A binder to this site on human C11orf68 has to cover a nonpolar patch of alanine, methionine and aromatic side chains while accommodating the charged and polar groups around it. All structures and binding outcomes here are computed estimates, and none has been tested by experiment.

Target sequence: EDGFTAEHLAAEAMAADMDPWLVFDARTTPATELDAWLAKYPPSQVTRYGDPGSPNSEPVGWIAVYGQGYSPNSGDVQGLQAAWEALQTSGRPITPGTLRQLAITHHVLSGKWLMHLAPGFKLDHAWAGIARAVVEGQLQVAKVSPRAKEGGRQVICVYTDDFTDRLGVLEADSAIRAAGIKCLLTYKPDVYTYLGIYRANRWHLCPTLYESRFQLGGSARGSRVLDRANNVELT

The starting design is a helical minibinder of 85 residues: SPEEIREEIEELLEKAEELLKEAEKLFKEGVDPRKAKELLMEVIKLLWEALRLAEKLGNRELLERAYELIRRAWELLLKLKELLK

Predicted complex (target, then binder):
């Protein structure tokens, strides 16, 4: 509910990265098996720690779908971190352009569209639409958080491979909307995550690069996208 | 009161640094990475609360202590993520 809550949730997400994932991998699993998998593991029912009555008996950090083209590429994360540390002691100003250049130099270019939904049918339906888009090739990789014991909102992350490629990011937004998603989407480059830069940070940087809002009848794409870093509407 | 808030921040930072040193030791030894992860989650929780209070109080020294510990904790968390990958 405040800045502390947002940063705590970011730390929980990082910890979840290190726990087991439930993965439907289109590179090794026939597309015809997707619907059964989705029915077996709805994100509103898969529990973070394997609660009684859930479909999983073991902890699950993330539920994910990998597309045919999925190729893990974190880039030069260690070099990125070293350069970031040197930059902080250099006295030079730290701006969104600084982060962009570090990401380009070290090839840490991935980013993600995020949506937050309460557990239940809307979450499970949204996830199913996204998962199908990934398996069909309109999107490349997505993940969704499992259900927390307290039942708070869950997050779906839809990845893109290059946040500097505006057209690619906008194409992913369009594919998400084509899957019937009408909620607010925010886009965050992974470079901010790797450097530990969240909403409450000492440089007052905004890790949210784009916002997408559903817009019925307003554009061919069905959404209005704002570039938060440059305060420019892209659509 | 401002004095009570300052004391709370100092307690949070002291505990966070203690747990961080323990997590750093466990990581260096390679003995129990799951325990190191658990300690780091608690460290980060304590540090973000300390940072929130230090911002409210406006105390530069405490803010800088919190930021430095946050940097160390996040760096170690990423190293653990690579190790457990």
């Amino acid at each position: 509910e405040d800045g502390f809550t947002a940063e705590h949730l970011a730390a929980e997400a990082m910890a979840a990265d290190m726990d087991p994932w439930l993965v439907f991998d289109a590179r090794t699993t026939p597309a015809t098996e997707l619907d059964a998998w989705l029915a077996k593991y709805p994100p509103s029912q898969v529990t973070r720690y394997g609660d009684p009555g859930s479909p999983n008996s073991e902890p699950v950090g993330w539920i994910a779908v990998y597309g045919q083209g999925y190729s893990p590429n974190s880039g030069d994360v260690q070099g990125l971190q070293a350069a970031w540390e040197a930059l902080q002691t250099s006295g030079r100003p730290i701006t969104p352009g600084t982060l962009r250049q570090l990401a380009i130099t070290h090839h840490v270019l991935s980013g993600k569209w995020l949506m937050h939904l309460a557990p239940g049918f809307k979450l499970d339906h949204a996830w199913a639409g996204i998962a199908r888009a990934v398996v069909e090739g309109q999107l490349q990789v997505a993940k969704v958080s499992p259900r927390a014991k307290e039942g708070g909102r869950q997050v779906i992350c839809v990845y893109t491979d290059d946040f500097t490629d505006r057209l690619g990011v906008l194409e992913a937004d369009s594919a998400i909307r084509a899957a019937g998603i009408k909620c607010l989407l925010t886009y965050k480059p992974d470079v901010y995550t790797y450097l530990g830069i969240y909403r409450a940070n000492r440089w007052h940087l905004c890790p949210t690069l784009y916002e997408s809002r559903f817009q019925l009848g307003g554009s061919a794409r069905g959404s209005r996208v704002l570039d938060r870093a440059n305060n420019v509407e892209l659509t | 009161s401002p004095e009570e808030i300052r004391e709370e921040i100092e307690e949070l930072l002291e505990k966070a640094e203690e747990l961080l040193k323990e997590a750093e030791k466990l990581f260096k030894e390679g003995v129990d990475p799951r325990k190191a992860k658990e300690l780091l989650m608690e460290v980060i929780k304590l540090l973000w609360e300390a940072l929130r209070l230090a911002e409210k109080l406006g105390n530069r020294e405490l803010l800088e202590r919190a930021y430095e510990l946050i940097r160390r904790a996040w760096e170690l968390l990423l190293k653990l993520k690579e190790l457990l990958k």

Substitutions always refer to the binder, and each mutant is built from and compared with the incumbent, the best design so far.

The first mutant combines Met41Trp and Trp48Tyr on helix 2 with Trp74His on helix 3. Met41 rests on target Ala11, Glu12 and Ala15, and Trp48 on target Phe4, Glu7 and Ala200. Trp74 contacts target Ala11, Met14, Gly196 and Tyr198 and hydrogen-bonds to the Thr193 backbone. The combination is predicted to be neutral and is not kept. Its placement on the target is too uncertain to interpret the new contacts.

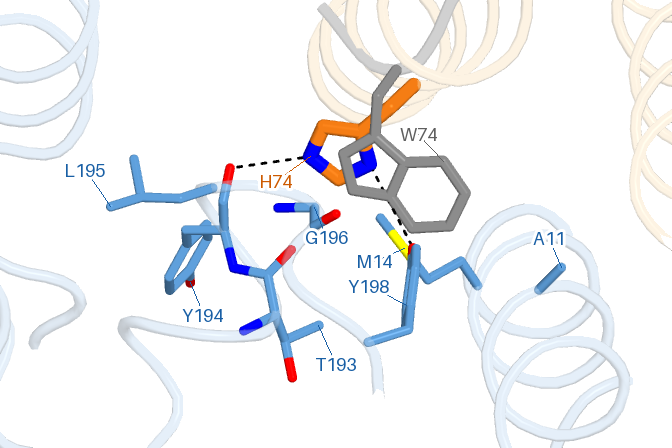
Trp74His near target Met14, Thr193 and Tyr198, with the old side chain gray, the new one orange and target residues blue. The close-ups each come from a single predicted structure, whose polar contacts are dashed; the text counts only contacts that most of the models share.

Tyr67Trp, Leu77Val and Lys81Arg all alter helix 3. Tyr67 touches target Arg202, Leu77 and Lys81 both meet target Met14 and Met18, and Lys81 forms a salt bridge with target Asp17. In silico the mutant roughly matches the starting design, which stays. The binder sits differently, with Trp67 against target Gln81, Trp84 and Glu85, Val77 still on both methionines, and Arg81 against target Asp17 and Trp21 without the salt bridge. This shift obscures the individual effects.

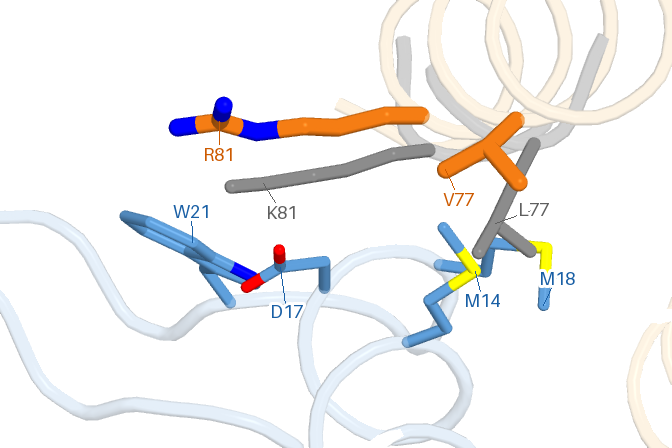
Lys81Arg and Leu77Val near target Met14, Asp17, Met18 and Trp21, with the old binder superimposed on the new pose.

Lys81Arg next accompanies Lys21Glu, at a helix 1 position without lasting target contact, and Ile44Leu, where the helix 2 isoleucine lies on target Ala11. This mutant outperforms the starting design in silico and becomes the incumbent. Arg81 keeps the lysine's contacts, Glu21 has no steady partner, and Leu44 only grazes Ala11. Elsewhere, binder Arg34 gains a hydrogen bond to the target Met18 backbone, while binder Trp48 and Leu51 reach target Ala11 and Phe4, respectively. Helix 2 may be seated better, although no single substitution can be credited.

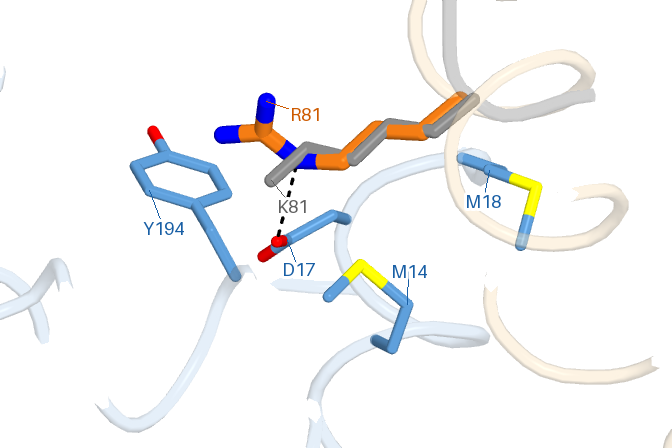
Lys81Arg beside target Met14, Asp17, Met18 and Tyr194.

Lys37Arg and Leu44Phe both fall on helix 2. Lys37 touches target Met18 and pairs with Asp19 near the like-charged target Arg48, while Leu44 scarcely reaches target Ala11. The pair is predicted to be deleterious. Arg37 adds packing and a backbone hydrogen bond at target Ala15, and Phe44 settles on Ala11, but binder Arg34 loses its bond to Met18. The bulky ring may disturb the seating of the helix.

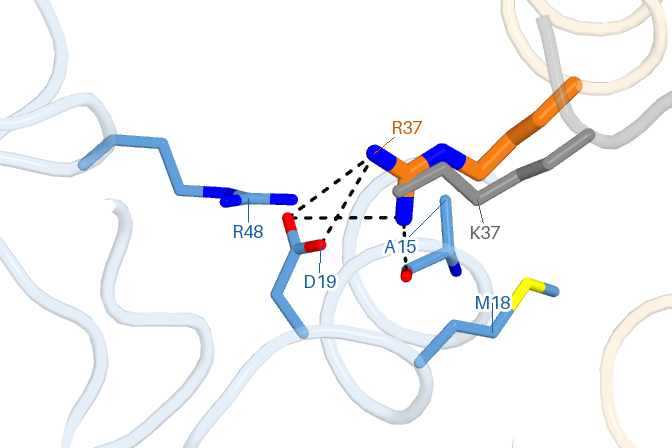
Lys37Arg among target Ala15, Met18, Asp19 and Arg48.

Leu44Phe, opposite target Ala11, is then paired with Glu38Leu, which replaces a helix 2 residue lacking a steady target partner. The mutant slightly underperforms the incumbent in silico. Leu38 remains unengaged, and Phe44 contacts Ala11 as binder Trp48 loses it, suggesting that the rings compete for space in this model.

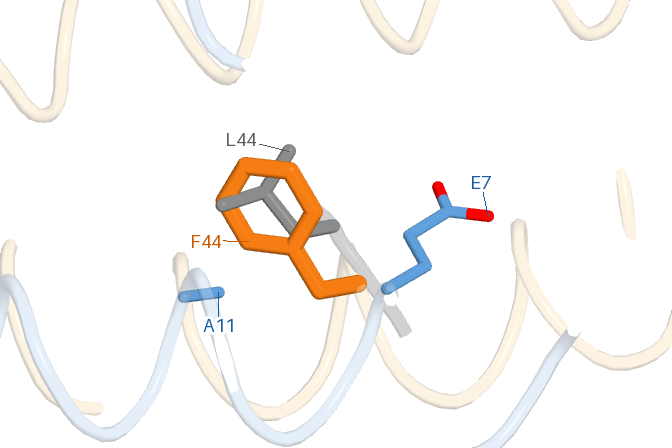
Leu44Phe next to target Glu7 and Ala11.

Another mutant carries Lys37Arg, Tyr67Trp and Leu78Met. Lys37 pairs with target Asp19, Tyr67 lies against target Arg202, and Leu78 on helix 3 touches target Met14, Gln81 and Tyr194. Predicted binding is essentially unchanged, so the incumbent stands. Arg37 again bonds to the target Ala15 backbone, and Trp67 and Met78 keep their predecessors' partners. Loss of the salt bridge from binder Glu64 to Arg202 may offset a gain.

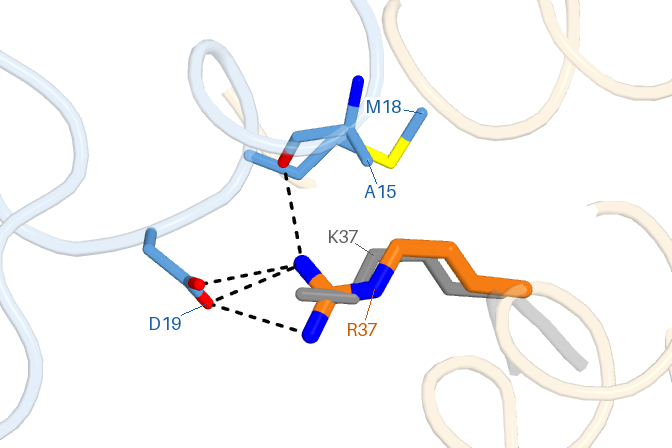
Lys37Arg with target Ala15, Met18 and Asp19.

Lys37Arg and Tyr67Trp are also tried as a pair, replacing the same neighbors of target Asp19 and Arg202. Together they are predicted to be beneficial, and both are carried forward. The Arg37 guanidinium offers several hydrogen-bond donors, and the residue engages both Asp19 and the target Ala15 backbone, while the broader Trp67 ring spans target Asn201 and Arg202. Their shares cannot be separated, but the preceding mutant differs only by Met78, so leucine is favored there in this background, perhaps because it is less flexible.

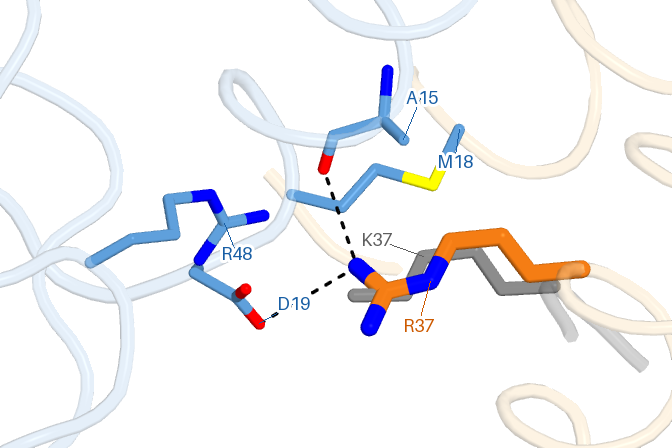
Lys37Arg facing target Ala15, Met18, Asp19 and Arg48.

Leu44Phe, Glu75Gln and Leu78Met follow. Leu44 brushes target Ala11, Glu75 on helix 3 sits near the like charge of target Glu85, and Leu78 contacts target Met14, Val77, Gln81 and Tyr194. The predicted effect is neutral, and none is retained. Gln75 hydrogen-bonds to Glu85 and Phe44 meets Ala11, but Met78 lacks the Val77 contact and binder Trp74 loses its bond to target Thr193. Gains and losses plausibly cancel.

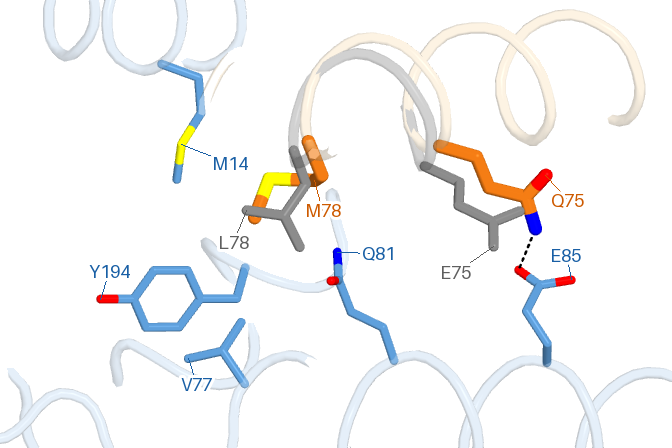
Leu78Met and Glu75Gln near target Met14, Val77, Gln81, Glu85 and Tyr194.

Leu44Phe and Glu75Gln recur with Leu80Phe, which replaces a helix 3 leucine resting on target Met18. This mutant underperforms in silico by a wide margin. Phe44 and Gln75 still engage target Ala11 and Glu85, but Phe80 hardly reaches Met18, and binder Leu77 loses it too. Poorer coverage of that methionine is a likely cause, although Leu80Phe is not tested alone.

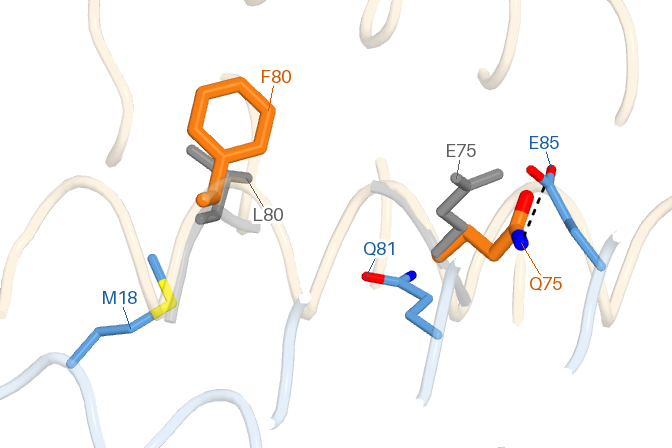
Glu75Gln and Leu80Phe with target Met18, Gln81 and Glu85.

Ile70Val shortens a helix 3 residue that has no persistent contact with the target. It is predicted to be neutral and is not adopted. Val70 also stays out of the interface, and new contacts elsewhere, including binder Arg52 on target Phe4, bring no evident advantage.

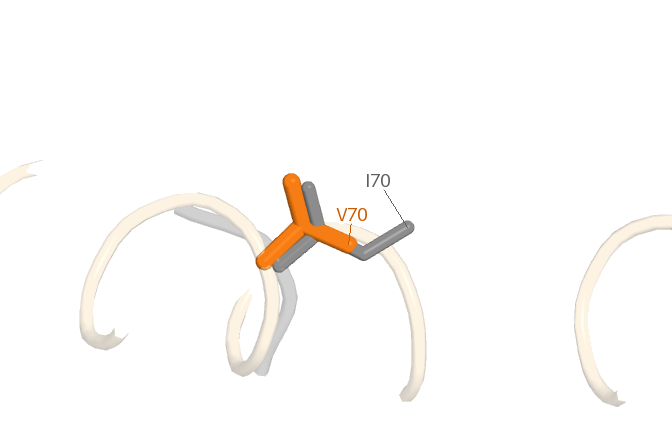
Ile70Val, with no target residue near enough to be drawn.

Arg72Glu reverses a helix 3 charge that has no steady target partner, and it comes with Leu44Phe and Glu75Gln, opposite target Ala11 and Glu85. The set is predicted to be deleterious. Phe44 lies on Ala11, Gln75 touches target Gln81 and Glu85, and Glu72 stays unengaged, while binder Trp74 loses its bond to target Thr193. Added negative charge may be unwelcome near this acidic surface, but the contacts do not establish a cause.

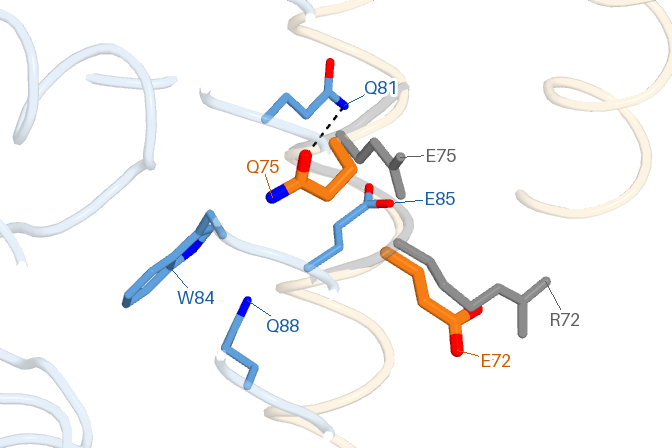
Glu75Gln and Arg72Glu near target Gln81, Trp84, Glu85 and Gln88.

The same Leu44Phe and Glu75Gln are then joined by Pro33Tyr, at a helix 2 position that makes no regular target contact. In silico the mutant is about level with the incumbent, which remains. Tyr33 finds no partner, and Phe44 and Gln75 sit much as before. The bond from binder Trp74 to target Thr193 is lost here too, so that loss alone does not explain the preceding result.

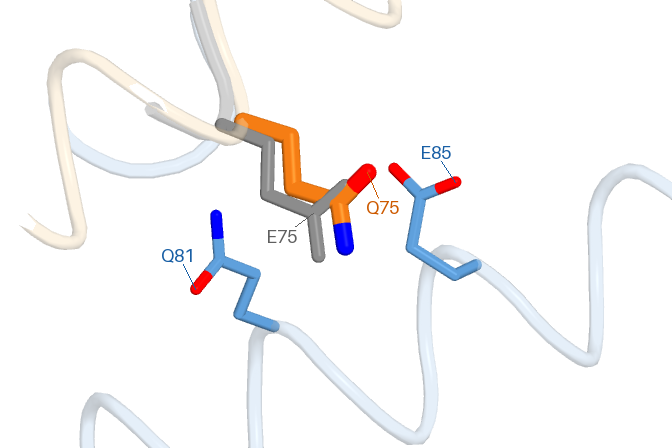
Glu75Gln beside target Gln81 and Glu85.

Glu75His alone replaces the carboxylate near target Glu85. The mutant outperforms the incumbent in silico and takes its place. His75 lies against target Gln81 and Glu85 and hydrogen-bonds to both, while binder Arg71 and Glu82 gain contacts with target Gln88 and Val77, respectively. The benefit probably comes from exchanging charge repulsion for a compact polar ring. Glutamine also removes the charge, but it has appeared only alongside Phe44, so its own effect is unresolved.

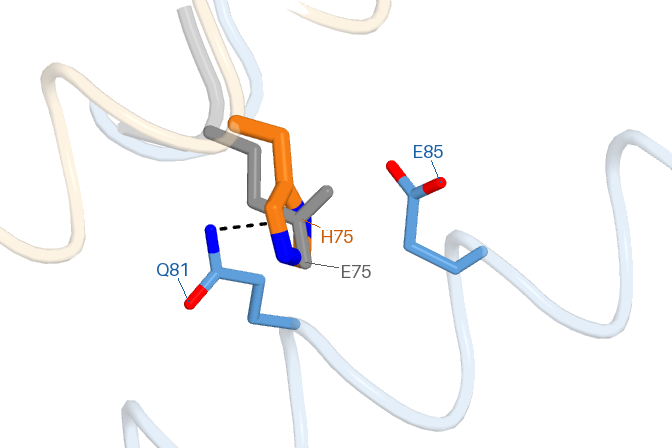
Glu75His with target Gln81 and Glu85.

His75Met replaces that hydrogen-bonding ring, and the accompanying Lys79Arg changes a helix 3 residue in marginal contact with target Gln81. The two are predicted to be deleterious. Met75 touches target Gln81 and Leu195 and keeps a backbone hydrogen bond with Gln81, but the side-chain bonds to Gln81 and target Glu85 disappear. Because Arg79 remains peripheral, those lost bonds are the likelier explanation.

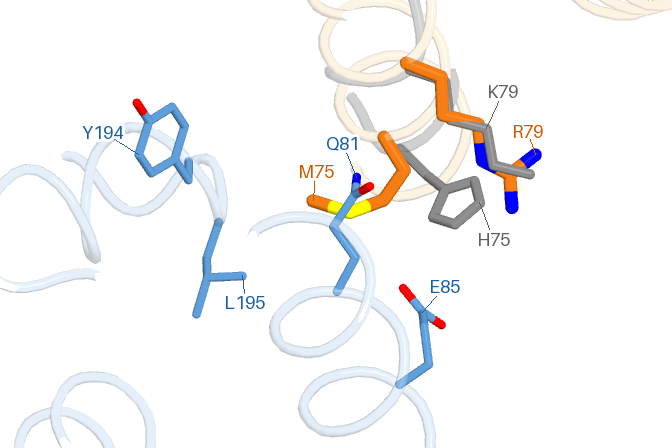
His75Met and Lys79Arg near target Gln81, Glu85, Tyr194 and Leu195.

Leu44Phe, His75Gln and Lys79Met change the same histidine and the residues that skim target Ala11 and Gln81. In silico, this mutant underperforms the incumbent. Phe44 rests on Ala11, Met79 stays marginal, and binder Lys45 leaves target His8. Gln75 touches target Gln81 and Glu85 without the histidine's side-chain hydrogen bonds, which may account for part of the decline.

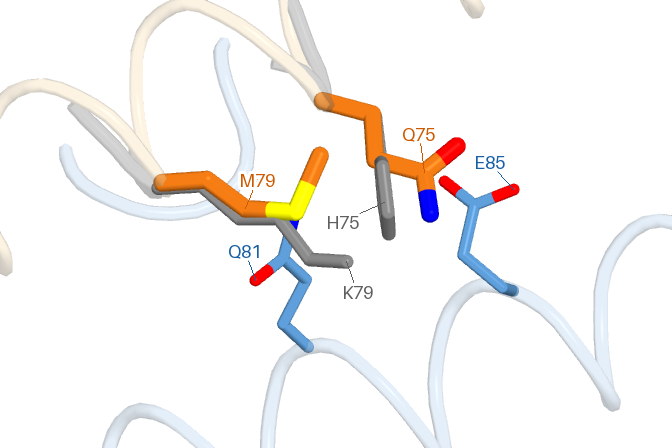
His75Gln and Lys79Met beside target Gln81 and Glu85.

The best design overall carries Lys21Glu, Lys37Arg, Ile44Leu, Tyr67Trp, Glu75His and Lys81Arg. It far outperforms the starting design in silico, and its interface is modeled with confidence.

Final sequence: SPEEIREEIEELLEKAEELLEEAEKLFKEGVDPRKARELLMEVLKLLWEALRLAEKLGNRELLERAWELIRRAWHLLLKLRELLK

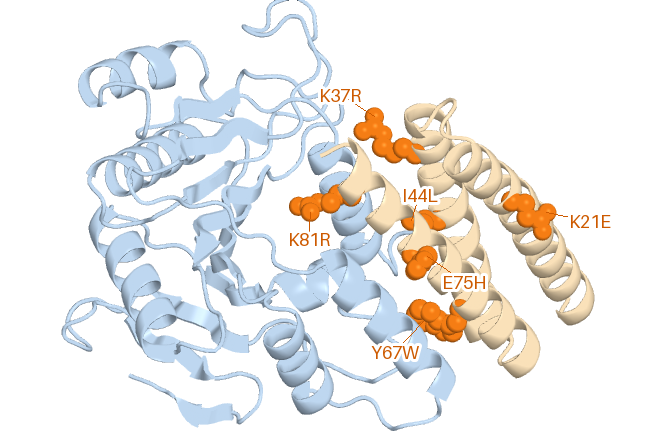
The final complex, with the target pale blue, the binder pale orange and side chains that differ from the start as orange spheres.

The predictions favor a nonpolar center built from helices 2 and 3. Binder Met41, Trp48 and Leu51 cover the target stretch from Phe4 to Ala15, and Trp74 spans target Ala11, Met14 and Tyr198. Binder leucines 77, 80 and 84 surround target Met18, and Leu78 meets target Val77 and Tyr194.

Around that center, the predictions favor complementary polar groups: binder Arg34 and Arg37 for target Asp19, Arg81 for target Asp17, and Arg71 for target Glu85, with the Trp67 ring against target Arg202. The clearest single preference is for histidine at binder position 75, bonding to target Gln81 and Glu85. Glutamate there is disfavored, as is methionine at binder position 78 in the one direct comparison. Less certainly, since they occur only in combinations, the models argue against binder Met75, Phe80 and Phe44, the last of which adds contact with target Ala11 yet never appears in an improved design.